# Tuning a nanobody against a putative glutaredoxin

The target is a putative glutaredoxin from Actinomycetes: MQGTVTMYSTTWCGYCRRLKSQMDREGIAYNEINIEQDPESAAFVEKVNNGNQTVPTVLITPHGGGEDVVMTNPSLMQVRQALAG

The starting nanobody is: EVQLVESGGGLVQPGGSLRLSCAASRFTLRDLNTYWVRQAPGKGLEWVSEISARSGTTKYPDSVKGRFTISRDNAKNTLYLQMNSLRPEDTAVYYCAALDLLTETPDQRIFRMYRGQGTLVTVSS

The predicted pose of the binder on its target:
Amino acid sequence: MQGTVTMYSTTWCGYCRRLKSQMDREGIAYNEINIEQDPESAAFVEKVNNGNQTVPTVLITPHGGGEDVVMTNPSLMQVRQALAG
Amino acid sequence: EVQLVESGGGLVQPGGSLRLSCAASRFTLRDLNTYWVRQAPGKGLEWVSEISARSGTTKYPDSVKGRFTISRDNAKNTLYLQMNSLRPEDTAVYYCAALDLLTETPDQRIFRMYRGQGTLVTVSS
Repeated sequence: MQGTVTMYSTTWCGYCRRLKSQMDREGIAYNEINIEQDPESAAFVEKVNNGNQTVPTVLITPHGGGEDVVMTNPSLMQVRQALAG
Repeated sequence: EVQLVESGGGLVQPGGSLRLSCAASRFTLRDLNTYWVRQAPGKGLEWVSEISARSGTTKYPDSVKGRFTISRDNAKNTLYLQMNSLRPEDTAVYYCAALDLLTETPDQRIFRMYRGQGTLVTVSS
């Protein structure tokens, strides 16, 4: 039902700003990590994006022990569906 | 269903060593690329080692290279992380993880990430 949303982003990313605005309007809490300032997080993003630093990249960690979901360039609906389980 | 169980965490002084273990069931570790990842309070997941599925090739980020060693015992279906020369910034919950690709399009990749409950490593005087 609920979970933790972690969004990997950059300050200049338009899609990132749009997704954040959508999540804010829907009351979806998230942690944001700027990959320009964090080489280890940039490396994680590269691992899931075939060597590219594609943002936004979103990690969903469900409360209660479901499997995590990692999504690149997700829509708000995909984020909501992943949080629902 | 897939299960991963981490163990071996604890409190250790800077410069110390720990060996983490990850027992896998309901899938074979050799079939997926597997990782150790960690999460410090308030931060995202950071990978700290990788071992390739069939080839067994290992990779490390610069922050742990030379200090951490990932290994795999296929007969026991168990993944290990040897951590030496530990530093306070290594404090985190450590998870073993496997990524299973669900969807790939030119603009999007979606993975299921299997990981266990994690094991806490605290490096403190």

The site centres on the target strand from E67 to T72. The nanobody's CDR3 runs alongside it, with R109, F111 and M113 making backbone hydrogen bonds to target T72, V70 and D68. On a neighbouring helix, target K47 meets nanobody W47 and forms a salt bridge with nanobody E50.

All structures and binding outcomes here are computed rather than measured. Numbering is sequential along each chain, and residues belong to the nanobody unless marked as the target's. Each design mutates the incumbent, the best sequence so far, and is compared with it.

## 1. D107E + I110L

D107E + I110L lowers predicted affinity. In the incumbent, D107 only grazes target T72 and N73, while I110 rests against target M71. The mutant cannot be placed reliably on the target. Leucine's different branching may fit the methionine less well, but either mutation could be responsible.

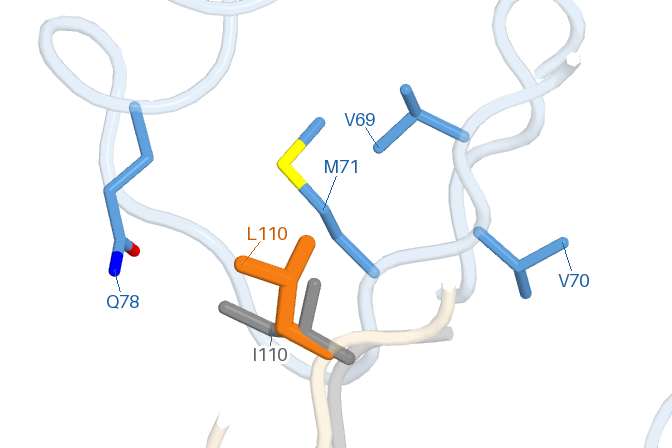
I110L is shown near target V69, V70, M71 and Q78, with the old side chain gray, the new one orange and target residues blue. Throughout, dashed lines are the polar contacts of just the one model drawn; the description keeps to bonds found in a majority of the models.

## 2. R109I + Y114A

Predicted affinity is lower with R109I + Y114A. R109 hydrogen-bonds to the backbone of target V48 as well as pairing with target T72, and Y114 lies against target E67. No dependable complex emerges for the mutant. Isoleucine cannot donate a side-chain hydrogen bond and alanine removes a broad ring, so both losses may count.

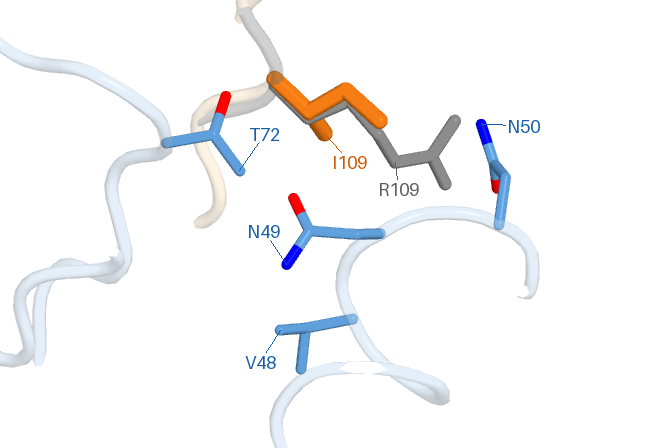
R109I is shown beside target V48, N49, N50 and T72.

## 3. R112I + M113L

R112I + M113L leaves predicted affinity about the same, so the starting sequence remains the incumbent. I112 still touches target E67, and L113 keeps both the packing and the backbone bond with target D68. Framework L45 loses its contacts with target Y8 and L59, which suggests that these are dispensable.

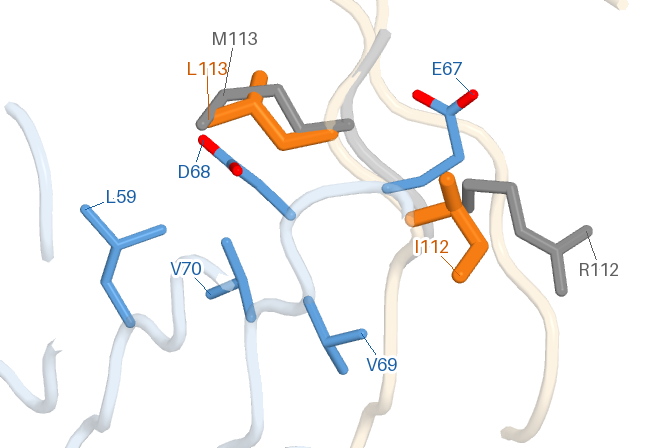
R112I and M113L appear with target L59 and E67 through V70.

## 4. Q108Y + R112K

With Q108Y + R112K, predicted affinity is much lower. Q108 hydrogen-bonds to target Q78 and to the backbone of target T72 and N73, while R112 leans on target E67. The mutant's binding mode is uncertain. Lysine preserves the charge, making the bulky ring in place of glutamine's amide the likelier cause, though it is not tested alone.

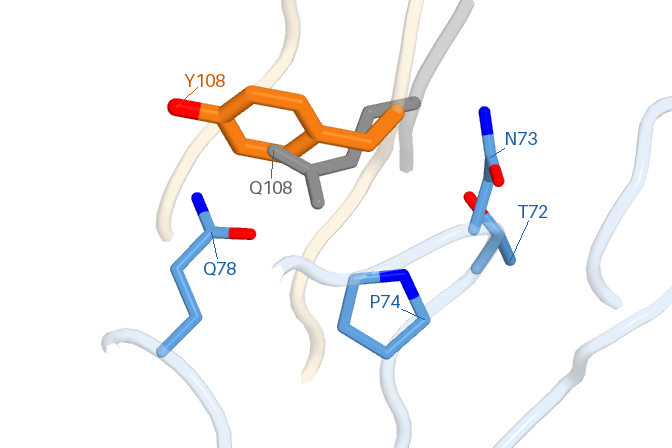
Q108Y is drawn with target T72, N73, P74 and Q78.

## 5. D107M

D107M makes no appreciable difference to predicted affinity and is not kept. Methionine, like aspartate, only brushes target T72 and N73. The negative charge seems to contribute little at this edge of the interface.

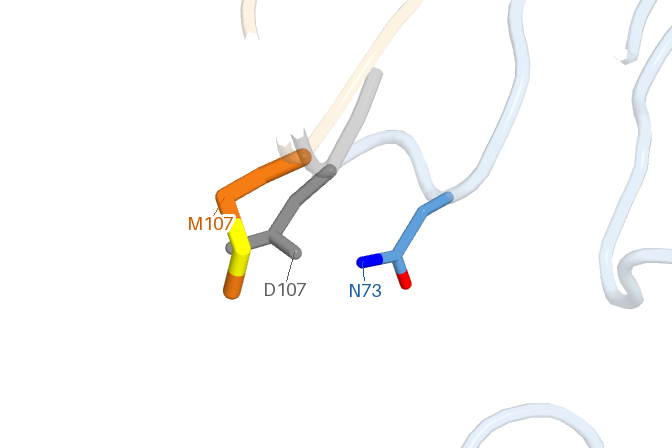
D107M is shown next to target N73.

## 6. Q108G

Q108G gives lower predicted affinity. Glycine removes the side chain that bonds to target T72, N73 and Q78, and the nanobody no longer settles into a clear position. This single mutation shows that Q108 matters in the model, probably through those bonds, although glycine may also loosen the loop.

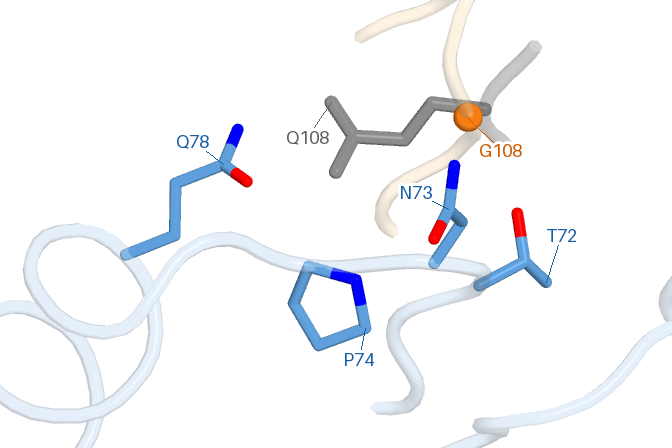
Q108G appears beside target T72, N73, P74 and Q78.

## 7. D100N + R112I

Predicted affinity is higher with D100N + R112I, and this design becomes the incumbent. Neither aspartate nor asparagine at 100 makes a lasting contact with the target, and I112 touches target E67 as arginine did. The contacts do not explain the gain, and neither mutation can take sole credit.

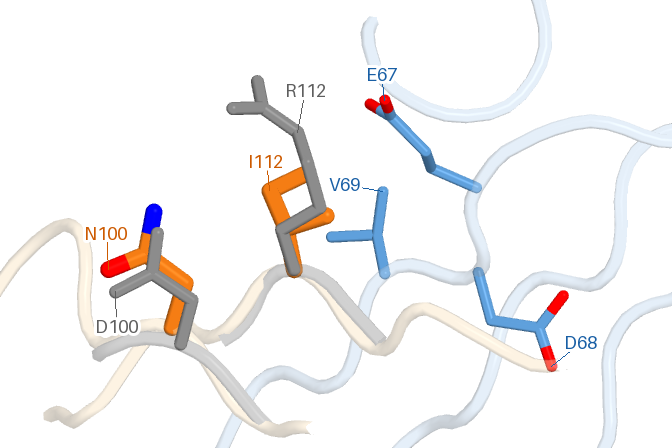
R112I and D100N are shown with target E67, D68 and V69.

## 8. F111V

F111V raises predicted affinity and is carried forward. Valine gives up phenylalanine's packing against target V48 and V70 but keeps the backbone bond to the latter. Contacts appear around it: L99 with target V48, I112 with target V69, and M113 with target F44. A smaller side chain may let its neighbours settle closer, and valine's beta-branched shape generally suits a strand.

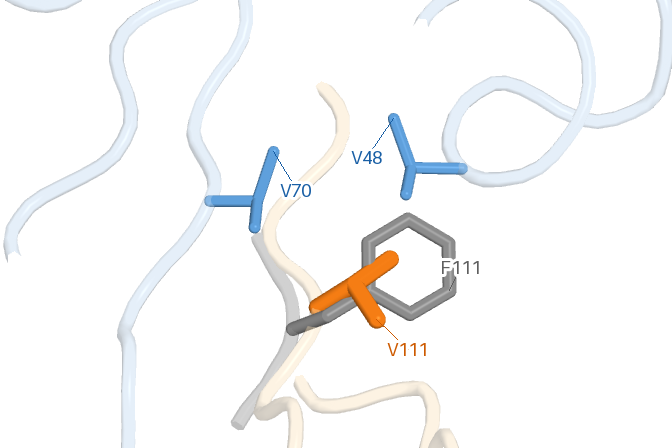
F111V is drawn beside target V48 and V70.

## 9. D107Y + I112R

D107Y + I112R yields higher predicted affinity and takes over as incumbent. The restored R112 now forms a salt bridge with target E67, though isoleucine's contact with target V69 goes. R115 gains a backbone bond to target G66, while Y107 merely skims target T72 and N73, as aspartate did. The charge pairing is a plausible explanation, but tyrosine may contribute too.

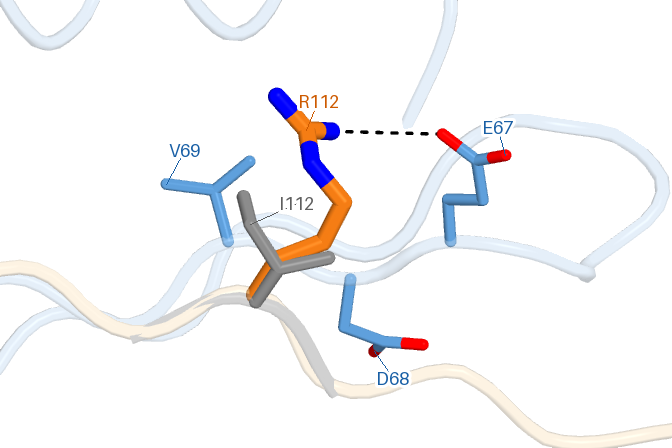
I112R appears with target E67, D68 and V69.

## 10. Y35F + R109K

Predicted affinity is far lower for Y35F + R109K. Either ring at 35 lies against target K47. K109 retains arginine's bonds to target V48 and T72, but trades packing against target N49 for a hydrogen bond to target N50. Elsewhere, E104 also bonds to target N50, E50 adds packing against target K47, and L99 leaves target V48. The new contacts may not repay the lost packing, or the missing tyrosine hydroxyl may matter.

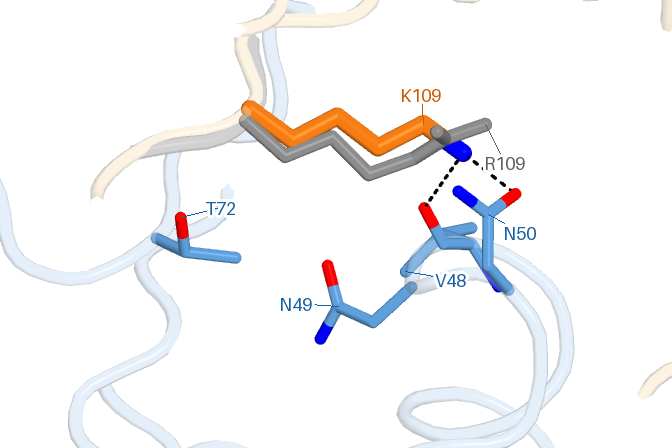
R109K is shown among target V48, N49, N50 and T72.

## 11. Y35K + I110L

Y35K + I110L sharply lowers predicted affinity. Y35 and I110 sit against target K47 and M71 respectively, and the mutant gives no trustworthy arrangement to compare. Lysine at 35 would bring a positive charge near target K47, so repulsion could compound any poor fit of leucine.

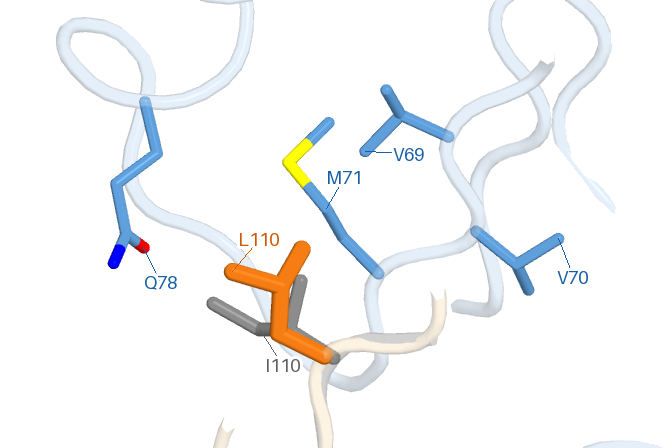
I110L is drawn with target V69, V70, M71 and Q78.

## 12. M113L

M113L alone makes predicted affinity much lower. Leucine keeps the contacts with target D68 but loses methionine's reach to target F44, a likely cause even though V111 gains packing against target V70. The same mutation is tolerated within design 3, whose parent lacks the contact with target F44. A mutation's cost can thus depend on what has changed around it.

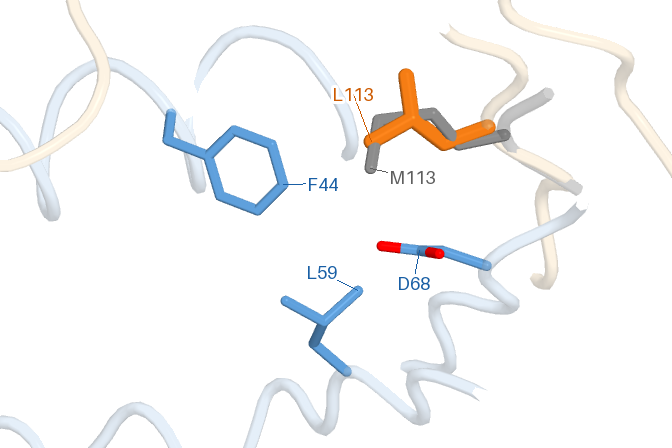
M113L appears near target F44, L59 and D68.

## 13. M113H

With M113H, predicted affinity falls steeply. Methionine spans target F44 and D68, whereas the histidine variant has no well-defined position on the target. A rigid, polar ring is probably a poor substitute for a flexible, nonpolar chain beside phenylalanine.

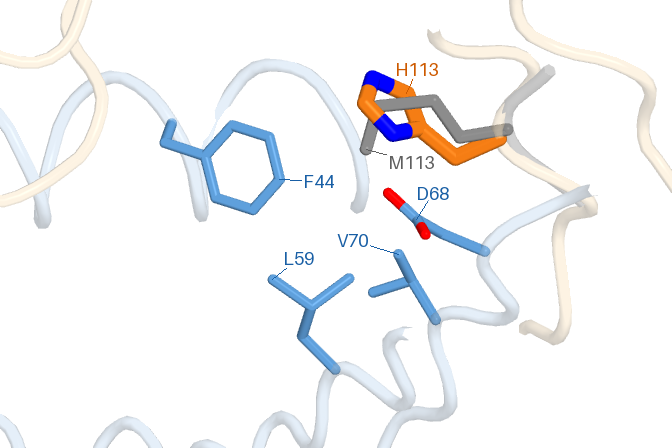
M113H is shown with target F44, L59, D68 and V70.

## 14. Y107D + V111F

The double reversion Y107D + V111F has far lower predicted affinity. Position 107 stays at the fringe. F111 regains its packing against target V48 and V70, and L45 its backbone bond to target Y8. However, L99, R109 and M113 lose their packing against target V48, N49 and F44 respectively. This supports the idea that the large ring holds its neighbours away, although losing Y107 may add to the cost.

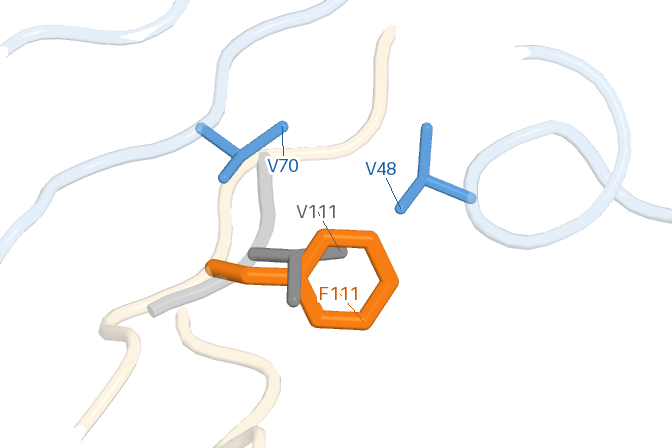
V111F is drawn next to target V48 and V70.

## 15. E50Y + R109S

Predicted affinity is much lower after E50Y + R109S. Tyrosine cannot reproduce E50's salt bridge to target K47, and serine is probably too short to follow R109 out to target V48 and N49. The modelled complex is too uncertain to show new contacts, and the two effects cannot be separated.

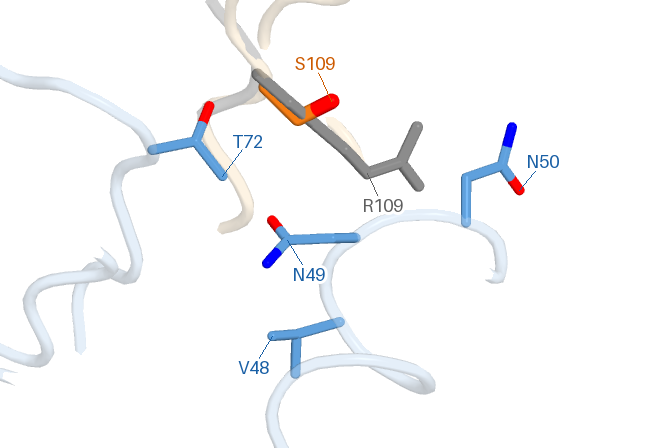
R109S appears beside target V48, N49, N50 and T72.

## 16. I110L + R112P

I110L + R112P brings a large drop in predicted affinity. It alters the residue touching target M71 and removes the charge paired with target E67, leaving no credible bound structure. Proline also tends to disrupt strands. Every design containing I110L fares poorly, but always alongside another mutation, so its own cost is unknown.

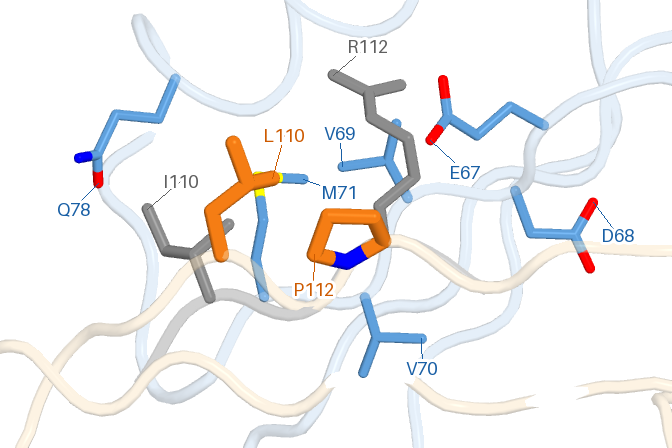
I110L and R112P are shown with target E67 through M71 and Q78.

## 17. V111H + R112I

For V111H + R112I, predicted affinity is far lower. H111 keeps the backbone bond to target V70 and touches target V48, while I112 meets target E67 without a salt bridge. L45 and M113 both lose target F44, and R115 loses its bond to target G66. Renewed bulk at 111 and the lost charge could both contribute.

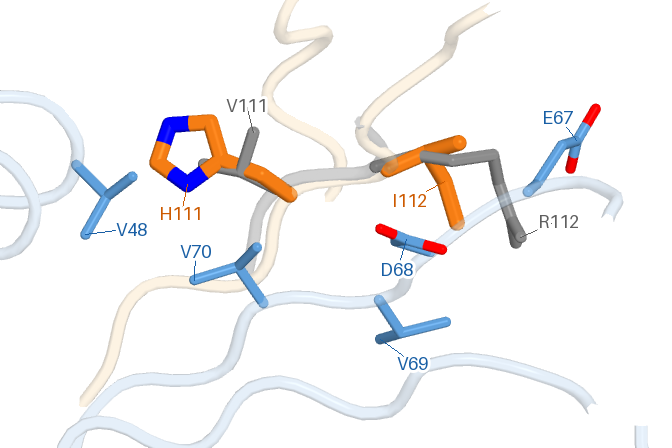
V111H and R112I are drawn with target V48 and E67 through V70.

## 18. E50Q + M113I

E50Q + M113I greatly lowers predicted affinity. The salt bridge to target K47 becomes a hydrogen bond. I113 keeps the backbone bond to target D68 and still touches target F44, but its other packing shifts from target D68 to V70, and L45 loses target F44. Weaker electrostatic attraction, altered packing or both may be responsible.

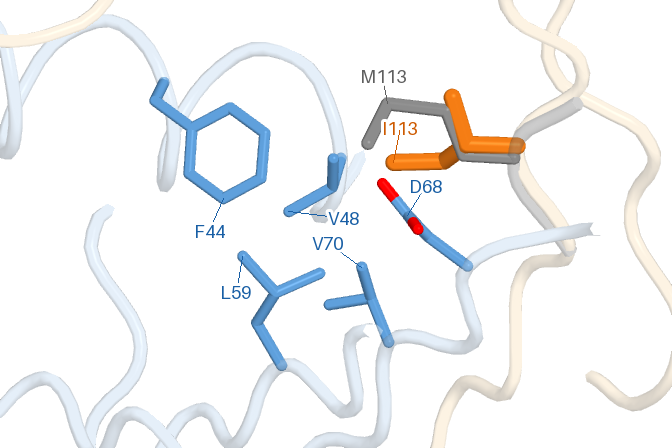
M113I appears among target F44, V48, L59, D68 and V70.

## 19. E50W + Y107S

Predicted affinity is much lower with E50W + Y107S. E50 pairs with target K47, whereas Y107 only grazes target T72 and N73, and the mutant cannot be positioned with confidence. Replacing the acid with bulky tryptophan seems the more damaging change, though serine's share is unresolved.

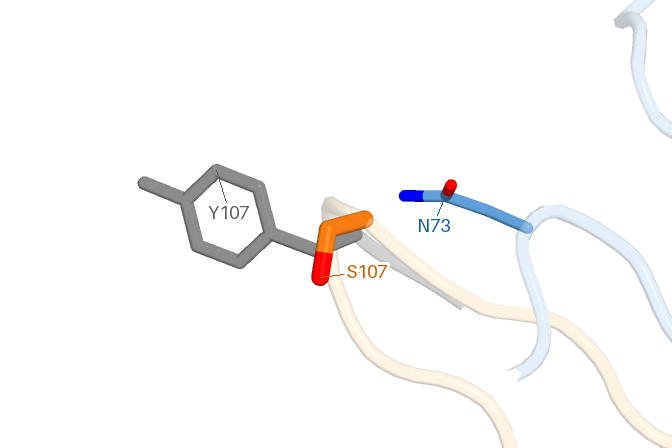
Y107S is shown near target N73.

## What this target wants from a binder

The best sequence is design 9, which carries D100N + D107Y + F111V relative to the start. Its predicted affinity is far higher than the starting nanobody's, and its interface is modelled with moderate confidence.

Its sequence is: EVQLVESGGGLVQPGGSLRLSCAASRFTLRDLNTYWVRQAPGKGLEWVSEISARSGTTKYPDSVKGRFTISRDNAKNTLYLQMNSLRPEDTAVYYCAALNLLTETPYQRIVRMYRGQGTLVTVSS

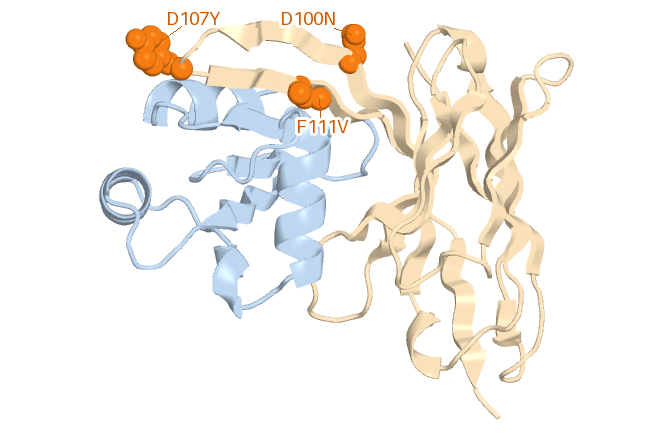
The whole complex shows the target in pale blue and the nanobody in pale orange, with the side chains of N100, Y107 and V111 as orange spheres.

The predictions favor a CDR3 that pairs with the target strand through the backbones of 109, 111 and 113, extended by framework R115. Along it, they favor glutamine at 108 for hydrogen bonds, arginine at 109 reaching target V48 and N49, and probably isoleucine at 110 against target M71. Compact valine suits 111, and flexible methionine at 113 reaches target F44. Position 112 accepts isoleucine in some settings, but arginine offers a salt bridge to target E67. Outside CDR3, acidic E50 and aromatic Y35 and W47 complement target K47. N100 and Y107 are retained without a clear contact role.

The predictions argue against rings at 111, leucine or histidine in place of M113 in the final setting, and removing the side chain of Q108. Paired mutations also caution, less decisively, against replacing R109, putting proline in the strand, losing the charge of E50 or placing a positive charge beside target K47.